Mutations in a minibinder against Bacillus cereus Mini-ribonuclease 3

The target was Mini-ribonuclease 3 from Bacillus cereus.

Target sequence: MIDAKQLNSLALAYMGDAVYEQYIRYHLLQKGKVRPNQLHRLGTSFVSAKAQAKVVYHLLETAFLTEEEEAVLRRGRNANSGTVPKNTDVQTYRHSTAFEALIGYHHLLNNRERLDEIVYKAIAVLEEQEGGTSS

Starting binder sequence: QPLSYGQLVDLFFDAKDQLKEAARNGDLDGVRRIVRSARRRGFSFEAFYNIAAHFSPRDAAELLSVVKELQ

Folding the sequences together gives this model.
Amino acid sequence: MIDAKQLNSLALAYMGDAVYEQYIRYHLLQKGKVRPNQLHRLGTSFVSAKAQAKVVYHLLETAFLTEEEEAVLRRGRNANSGTVPKNTDVQTYRHSTAFEALIGYHHLLNNRERLDEIVYKAIAVLEEQEGGTSS
Amino acid sequence: QPLSYGQLVDLFFDAKDQLKEAARNGDLDGVRRIVRSARRRGFSFEAFYNIAAHFSPRDAAELLSVVKELQ
């Protein structure tokens, strides 16, 4: 049995990256997106470091997270000062890692309901800014 | 240049920590300075209401009085 409360933040983010990707892929297929070019483009819009940092800010701004969850984010932000990806500022990269650590945290604690809430809130945040007009 | 979302998250955590300390010390001038500085850097007024929700009632009232003054 893995004890997520004793895992370091990079290990949590390692798991969280895969878990979040799985949610996004399922979401896109559920919406009927099956063309490879469309899946790639739409998937990147959810899983990029910039998208993940945007989600983190909106979760904080709207009081969506508990103090415990904010602590997970703070630890994830500080976990790695390695090479920052090209075209991404260091703060954005660090907070994308923090987001993945939060996902991994809830996944490994088996907090399925809360994990769903956070991921579907993230999806809603990113989709609202892509389109919100009736047509 | 607008702040990146990563920079805004750092600002959120920094402002929350600084505001908590200033409010606990009764330092209203400090609270005022912190709110003004964060606003200049693009911090939304809504974020301060969220920060206040994490404070004691007394500390929240001090922060929100300043926020309403500057809003």

Every structure and binding outcome described here came from computation, not from experiment.

1. Together, p.Asp17Trp and p.His54Arg were predicted to make the binder bind worse than the starting design, which remained the incumbent. In helix 1, Asp17 had formed a salt bridge with target Arg74, whereas tryptophan only packed against it. In helix 3, Arg54 replaced a hydrogen bond to target Glu67 with salt bridges to Glu67 and Glu70 and a bond to the Leu65 backbone. New charge pairs evidently did not guarantee a better interface.

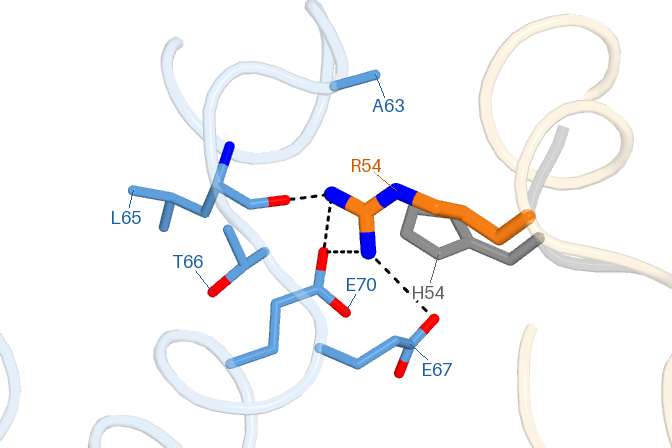
The p.His54Arg site, with the old side chain in gray, the new one in orange, and target residues including Leu65, Glu67 and Glu70 in blue. Each close-up shows one of several predicted models, with close polar atoms joined by dashes; the text follows the consensus of the predictions, so the two can differ.

2. With p.Asp17Glu and p.Glu46Tyr, expected affinity decreased sharply. Glutamate kept the negative charge at binder position 17 but, one carbon longer, lost the salt bridge to target Arg74. Position 46 in helix 3 only grazed target Glu61 before and after, while binder Lys16 lost its bridge to target Glu67. Side-chain length may therefore have mattered as well as charge.

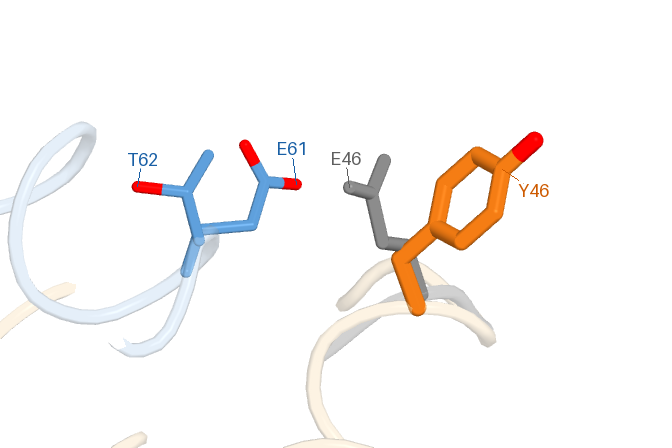
The p.Glu46Tyr site beside target Glu61 and Thr62.

3. The computed binding call for p.Val9Phe with p.His54Ser was a large loss. Val9 in helix 1 had rested against target Val56, Tyr57, Leu60 and His95. Phenylalanine left Tyr57 and reached Leu73, Arg77 and Ala98 as well, while the binder's short Ser54 gave up the hydrogen bond to target Glu67. Crowding at position 9, the missing bond, or both could have been responsible.

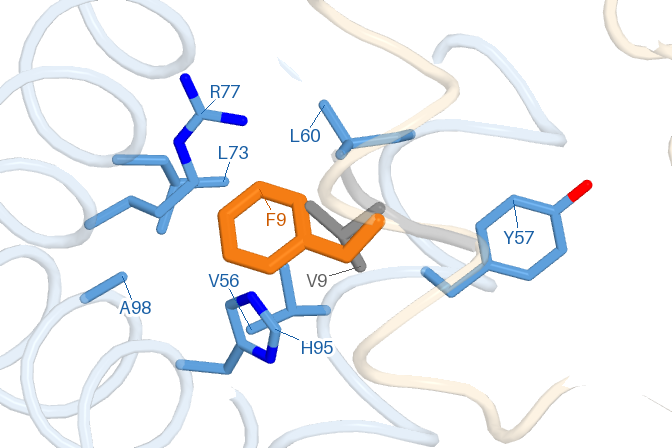
The p.Val9Phe site among target Val56, Tyr57, Leu60, Leu73, Arg77, His95 and Ala98.

4. The predicted affinity conferred by p.Phe12Tyr and p.Phe43Leu exceeded that of the incumbent, and both were carried forward. Tyr12 in helix 1 kept the ring's contact with target Leu60 and added packing and a hydrogen bond to Glu70. In a binder loop, Leu43 settled against target Tyr57, which phenylalanine had hardly reached. Either the added hydroxyl or the more flexible leucine may have improved the fit.

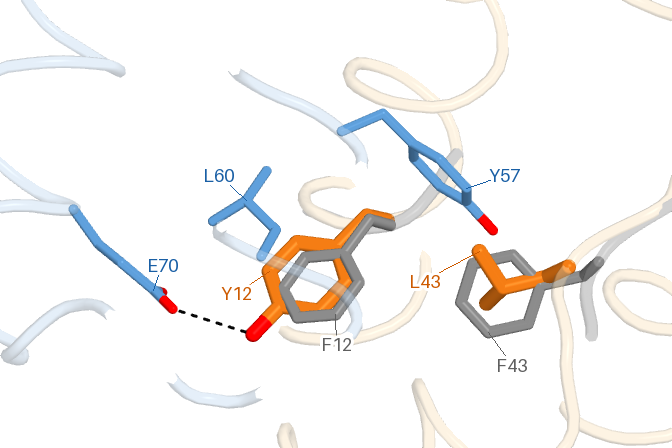
The p.Phe12Tyr and p.Phe43Leu sites with target Tyr57, Leu60 and Glu70.

5. The binder was modified through p.Phe13Glu and p.Ser44Asn, and its modelled affinity fell steeply. Phe13 in helix 1 had lain across target Leu60, Glu70 and Arg74. Glutamate formed salt bridges with target Arg74 and Arg77, but abandoned Leu60 and brought a like charge near Glu70. Binder Asp10 also lost its bridge to target Arg77. Since loop residue 44 still hydrogen-bonded to target Glu61, replacing the ring with a charge seemed the likelier cause.

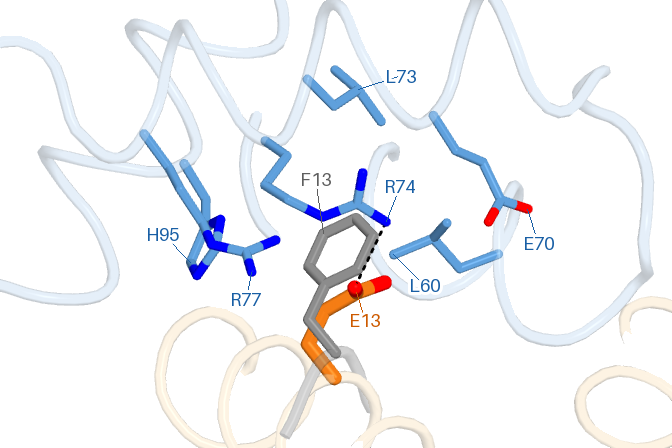
The p.Phe13Glu site facing target Leu60, Glu70, Arg74 and Arg77.

6. Predicted binding strength for the p.Lys20Arg and p.Ser44Thr variant was slightly lower than for the incumbent. Lys20 in helix 1 had no stable partner, while arginine reached target Glu67 in a salt bridge. Thr44 preserved the loop's hydrogen bond to target Glu61. Binder Tyr12 and His54 both lost packing against target Glu70, which may have offset the new bridge.

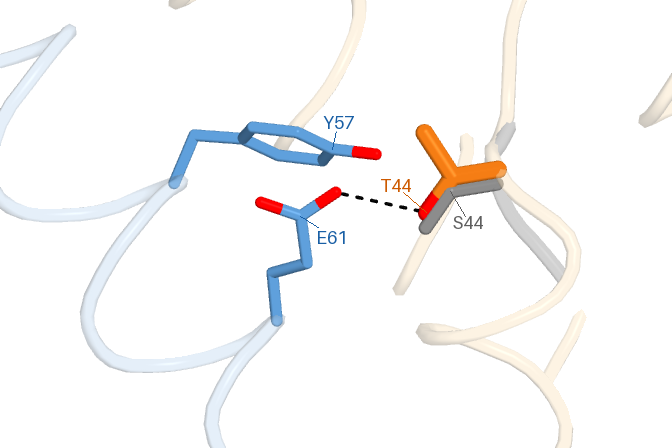
The p.Ser44Thr site near target Tyr57 and Glu61.

7. The pair p.Tyr5Ile and p.His54Tyr was predicted to make binding far worse. Ile5 in helix 1 retained contacts with target Ala53, Lys54 and Tyr57 and added Thr92. Binder His54 had hydrogen-bonded to target Glu67 and Glu70, but the larger tyrosine bonded to the backbone of Ala63 instead. Binder Tyr12 also let go of target Glu70, so disengagement from this acidic patch was a plausible explanation.

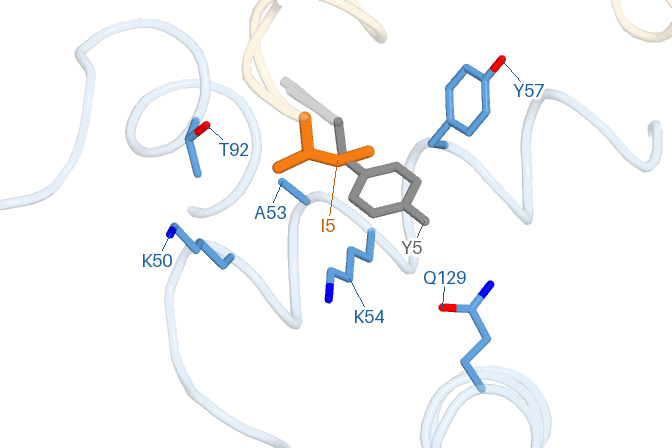
The p.Tyr5Ile site with target Ala53, Lys54, Tyr57 and Thr92.

8. With p.Leu43Tyr and p.Asn50Arg in place, expected affinity dropped far below the incumbent's. Tyr43 still leaned on target Tyr57. Asn50 in helix 3 had hydrogen-bonded to the target backbone at Leu60 and Glu61, and arginine kept only the latter bond. Binder Ser44 also lost its bond to target Glu61. One or both larger side chains may have been hard to accommodate so close to the target.

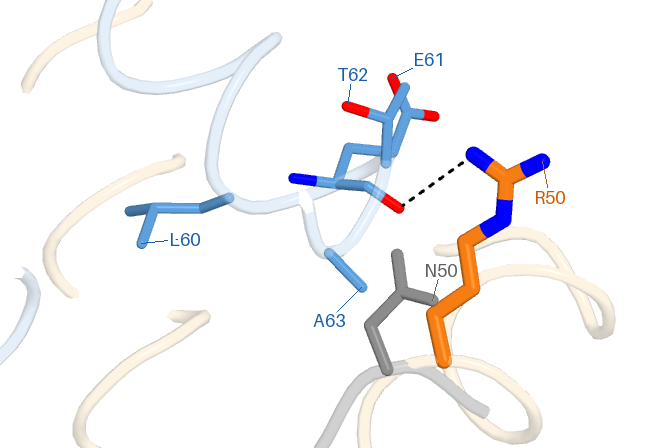
The p.Asn50Arg site against target Leu60, Glu61, Thr62 and Ala63.

9. For p.Tyr5Gln with p.Leu8Met, both in helix 1, the computed call was a loss. Gln5 stayed against target Ala53 and Lys54 but no longer met Tyr57, which binder Met8 contacted as leucine had. Farther along, binder Val9 lost target Leu60, and binder Tyr12 lost target Glu70. These distant effects suggested a shift in how the helix sat.

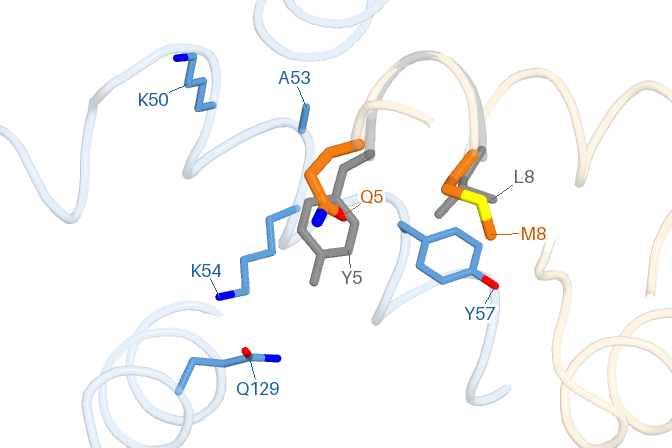
The p.Tyr5Gln and p.Leu8Met sites near target Ala53, Lys54 and Tyr57.

10. The modelled affinity conferred by p.Asp10Tyr and p.Asn50Leu trailed the incumbent's by a wide margin. Asp10 in helix 1 had made a salt bridge to target Arg77 and a hydrogen bond to His95, and tyrosine retained only the packing against Gln91. Binder Leu50 touched target Glu61 and Ala63 without asparagine's bonds to the backbone. Both sites thus lost polar contacts, and removing the acid from beside an arginine was plausibly costly.

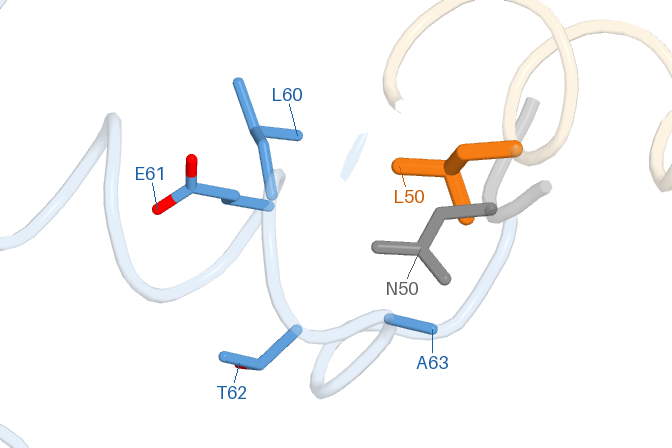
The p.Asn50Leu site beside target Leu60, Glu61, Thr62 and Ala63.

11. The binder received p.Val9Ala and p.Ser44Thr, and its predicted affinity rose, making this variant the incumbent. Ala9 touched only target His95, giving up Val56, Tyr57 and Leu60, while binder Thr44 maintained the hydrogen bond to target Glu61. The same threonine had accompanied a slight loss in variant 6, which hinted at a benefit from alanine without isolating it. The contacts did not explain the gain, although a smaller side chain might have let helix 1 sit more comfortably.

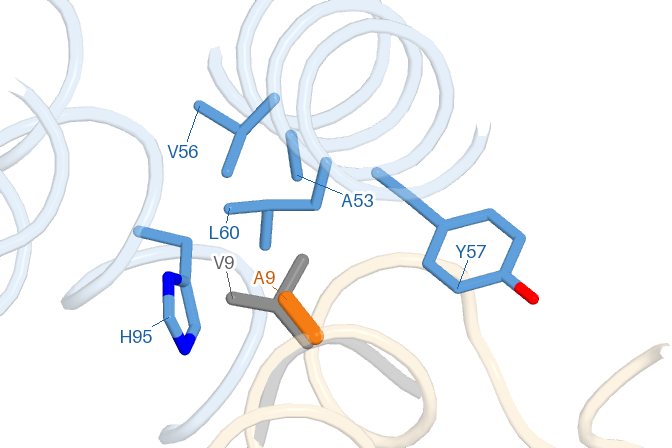
The p.Val9Ala site among target Val56, Tyr57, Leu60 and His95.

12. Computed binding strength for the p.Asn50Ala and p.Glu62Arg variant was higher than for the incumbent, and both mutations were kept. Ala50 stayed against target Glu61 and Ala63 but shed the Thr62 contact and the bond to the Glu61 backbone, showing that bond to be dispensable here. Binder position 62, in helix 4, had no lasting target contact in either form, while binder Phe13 gained target Leu73. A closer fit or the longer-range effect of reversing a charge could have contributed.

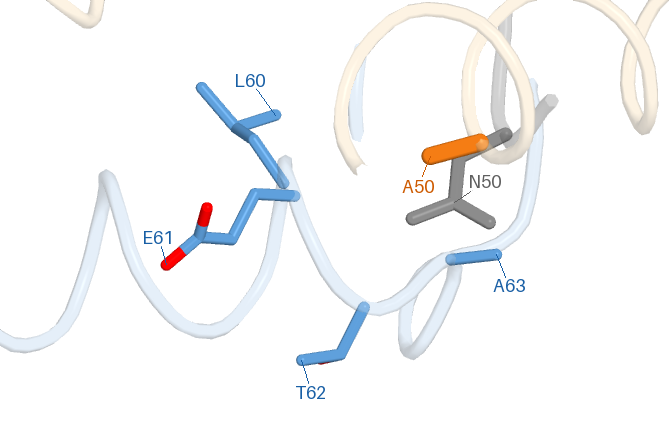
The p.Asn50Ala site with target Leu60, Glu61, Thr62 and Ala63.

13. Combining p.Gly6Ser and p.Tyr12Phe was predicted to make binding slightly worse. Gly6 in helix 1 had only skimmed the target, whereas serine packed against its Gln91, Thr92 and His95 and hydrogen-bonded to Thr92. Binder Phe12 kept target Leu60 but lost Glu70, and the binder's loop residue Ser4 lost hydrogen bonds to target Asp89 and Thr92. The losses appeared to narrowly outweigh the additions.

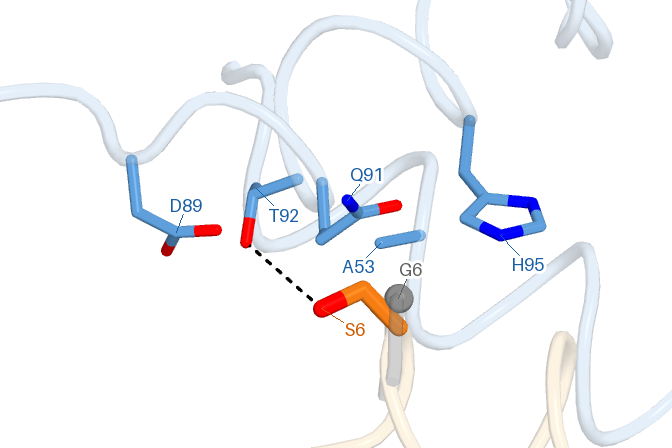
The p.Gly6Ser site facing target Asp89, Gln91, Thr92 and His95.

14. With p.Tyr5Asp and p.Glu46Gln, expected affinity stayed about the same, and the incumbent was retained. Asp5 contacted target Ala53 and Lys54 but not Tyr57, and binder Gln46 remained at the fringe of target Glu61. The aromatic ring at binder position 5 therefore seemed unnecessary, raising the possibility that the losses in variants 7 and 9 owed more to the accompanying mutations.

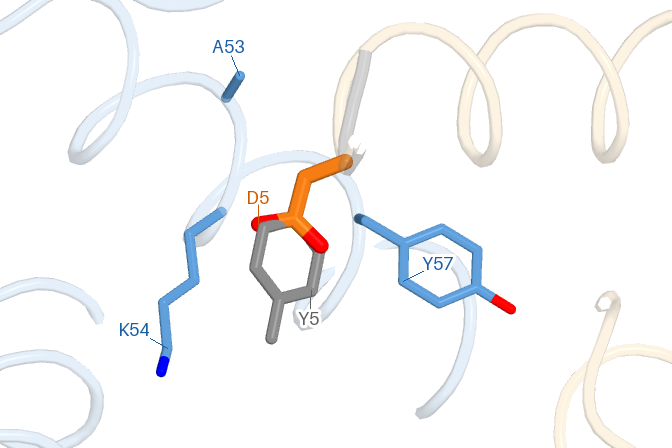
The p.Tyr5Asp site beside target Ala53, Lys54 and Tyr57.

15. The computed call for p.Ser37Ala with p.Phe45Asn was essentially no change, and neither was adopted. Position 37 in helix 2 and position 45 in helix 3 made no persistent target contact before or after. Neighboring binder Glu46 came to rest against target Glu61, adding packing but also bringing like charges together. A neutral result was consistent with mutations outside the contact surface.

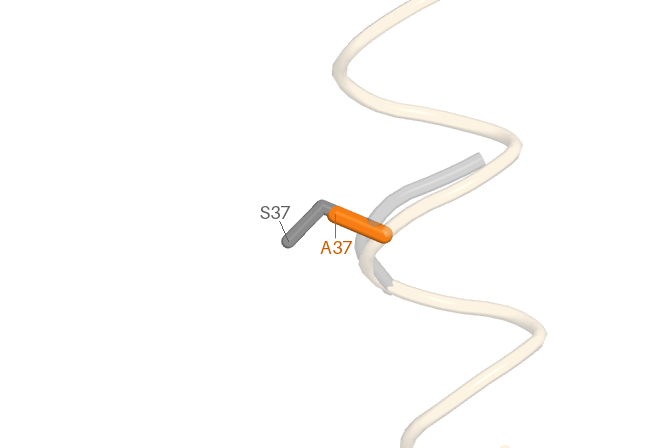
The p.Ser37Ala site, with no target residue near enough to be drawn.

16. The predicted affinity conferred by p.Gly6Ala and p.Phe13Tyr roughly equaled that of the incumbent, which stayed in place. Ala6 gained packing against target Gln91, Thr92 and His95, and its backbone bonded to His95. Binder Tyr13 held target Leu60 and Arg74 but lost Glu70, Leu73 and His95, and binder Ser4 again lost its hydrogen bonds. Gains and losses may have cancelled, with the ring preserving packing that glutamate could not in variant 5.

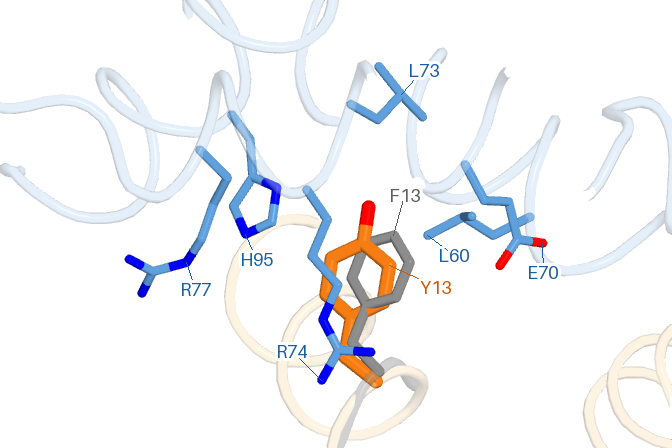
The p.Phe13Tyr site among target Leu60, Glu70, Leu73, Arg74 and His95.

17. The binder was altered through p.Ala9Trp and p.Glu46Arg, and its modelled affinity fell. Trp9 extended beyond target His95 to Val56, Leu60, Leu73, Arg77 and Ala98, while binder Arg46 packed against target Glu61 without forming a salt bridge. Binder Ser4 lost its hydrogen bonds, and binder Gln7 lost target Gln91, as in variant 3. A large ring at position 9 may have gained its contacts by displacing the start of helix 1.

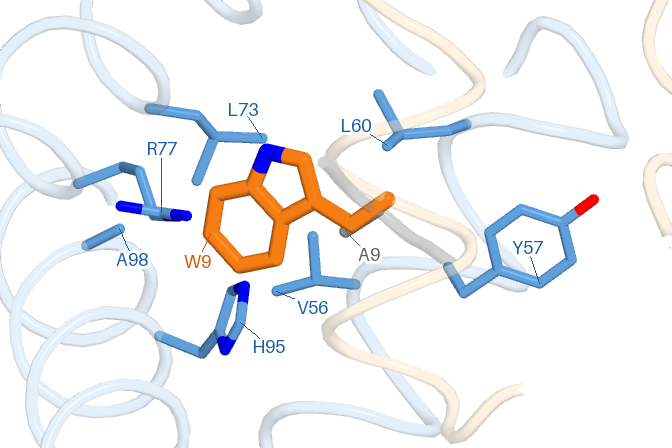
The p.Ala9Trp site with target Val56, Leu60, Leu73, Arg77, His95 and Ala98.

The best design overall was variant 12, which carried p.Val9Ala, p.Phe12Tyr, p.Phe43Leu, p.Ser44Thr, p.Asn50Ala and p.Glu62Arg. It was predicted to bind far better than the starting design, and its interface was modelled with confidence.

Final binder sequence: QPLSYGQLADLYFDAKDQLKEAARNGDLDGVRRIVRSARRRGLTFEAFYAIAAHFSPRDAARLLSVVKELQ

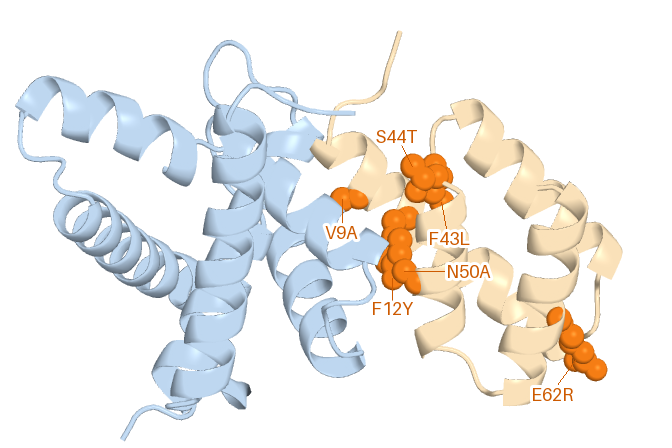
The whole final complex, with the target in pale blue, the binder in pale orange, and side chains that differ from the start as orange spheres.

The predictions favored an interface carried mainly by binder helix 1. Aromatic rings at positions 12 and 13 covered target Leu60, with the tyrosine at 12 also hydrogen-bonding to target Glu70. Complementary charges surrounded them: binder Asp10 and Asp17 paired with target Arg77 and Arg74, respectively, and binder Lys16 with target Glu67 and Glu70. From helix 3, binder His54 hydrogen-bonded to those same glutamates. In the binder loop, the favored design placed leucine at 43 against target Tyr57 and a small hydroxyl side chain at 44 beside target Glu61. It had alanine at binder positions 9 and 50, although mutations always came in pairs, so individual contributions remained inferences.

The predictions disfavored variants with large rings at binder position 9, bulky side chains at 50, an acid at 13, or replacements for Asp10, Asp17 or His54. Positions 5, 6, 37, 45 and 46 each tolerated at least one substitution without clear benefit. Overall, predicted binding was best when small side chains at 9 and 50 accompanied intact aromatic packing and charge pairs, and extra contacts alone were a poor guide.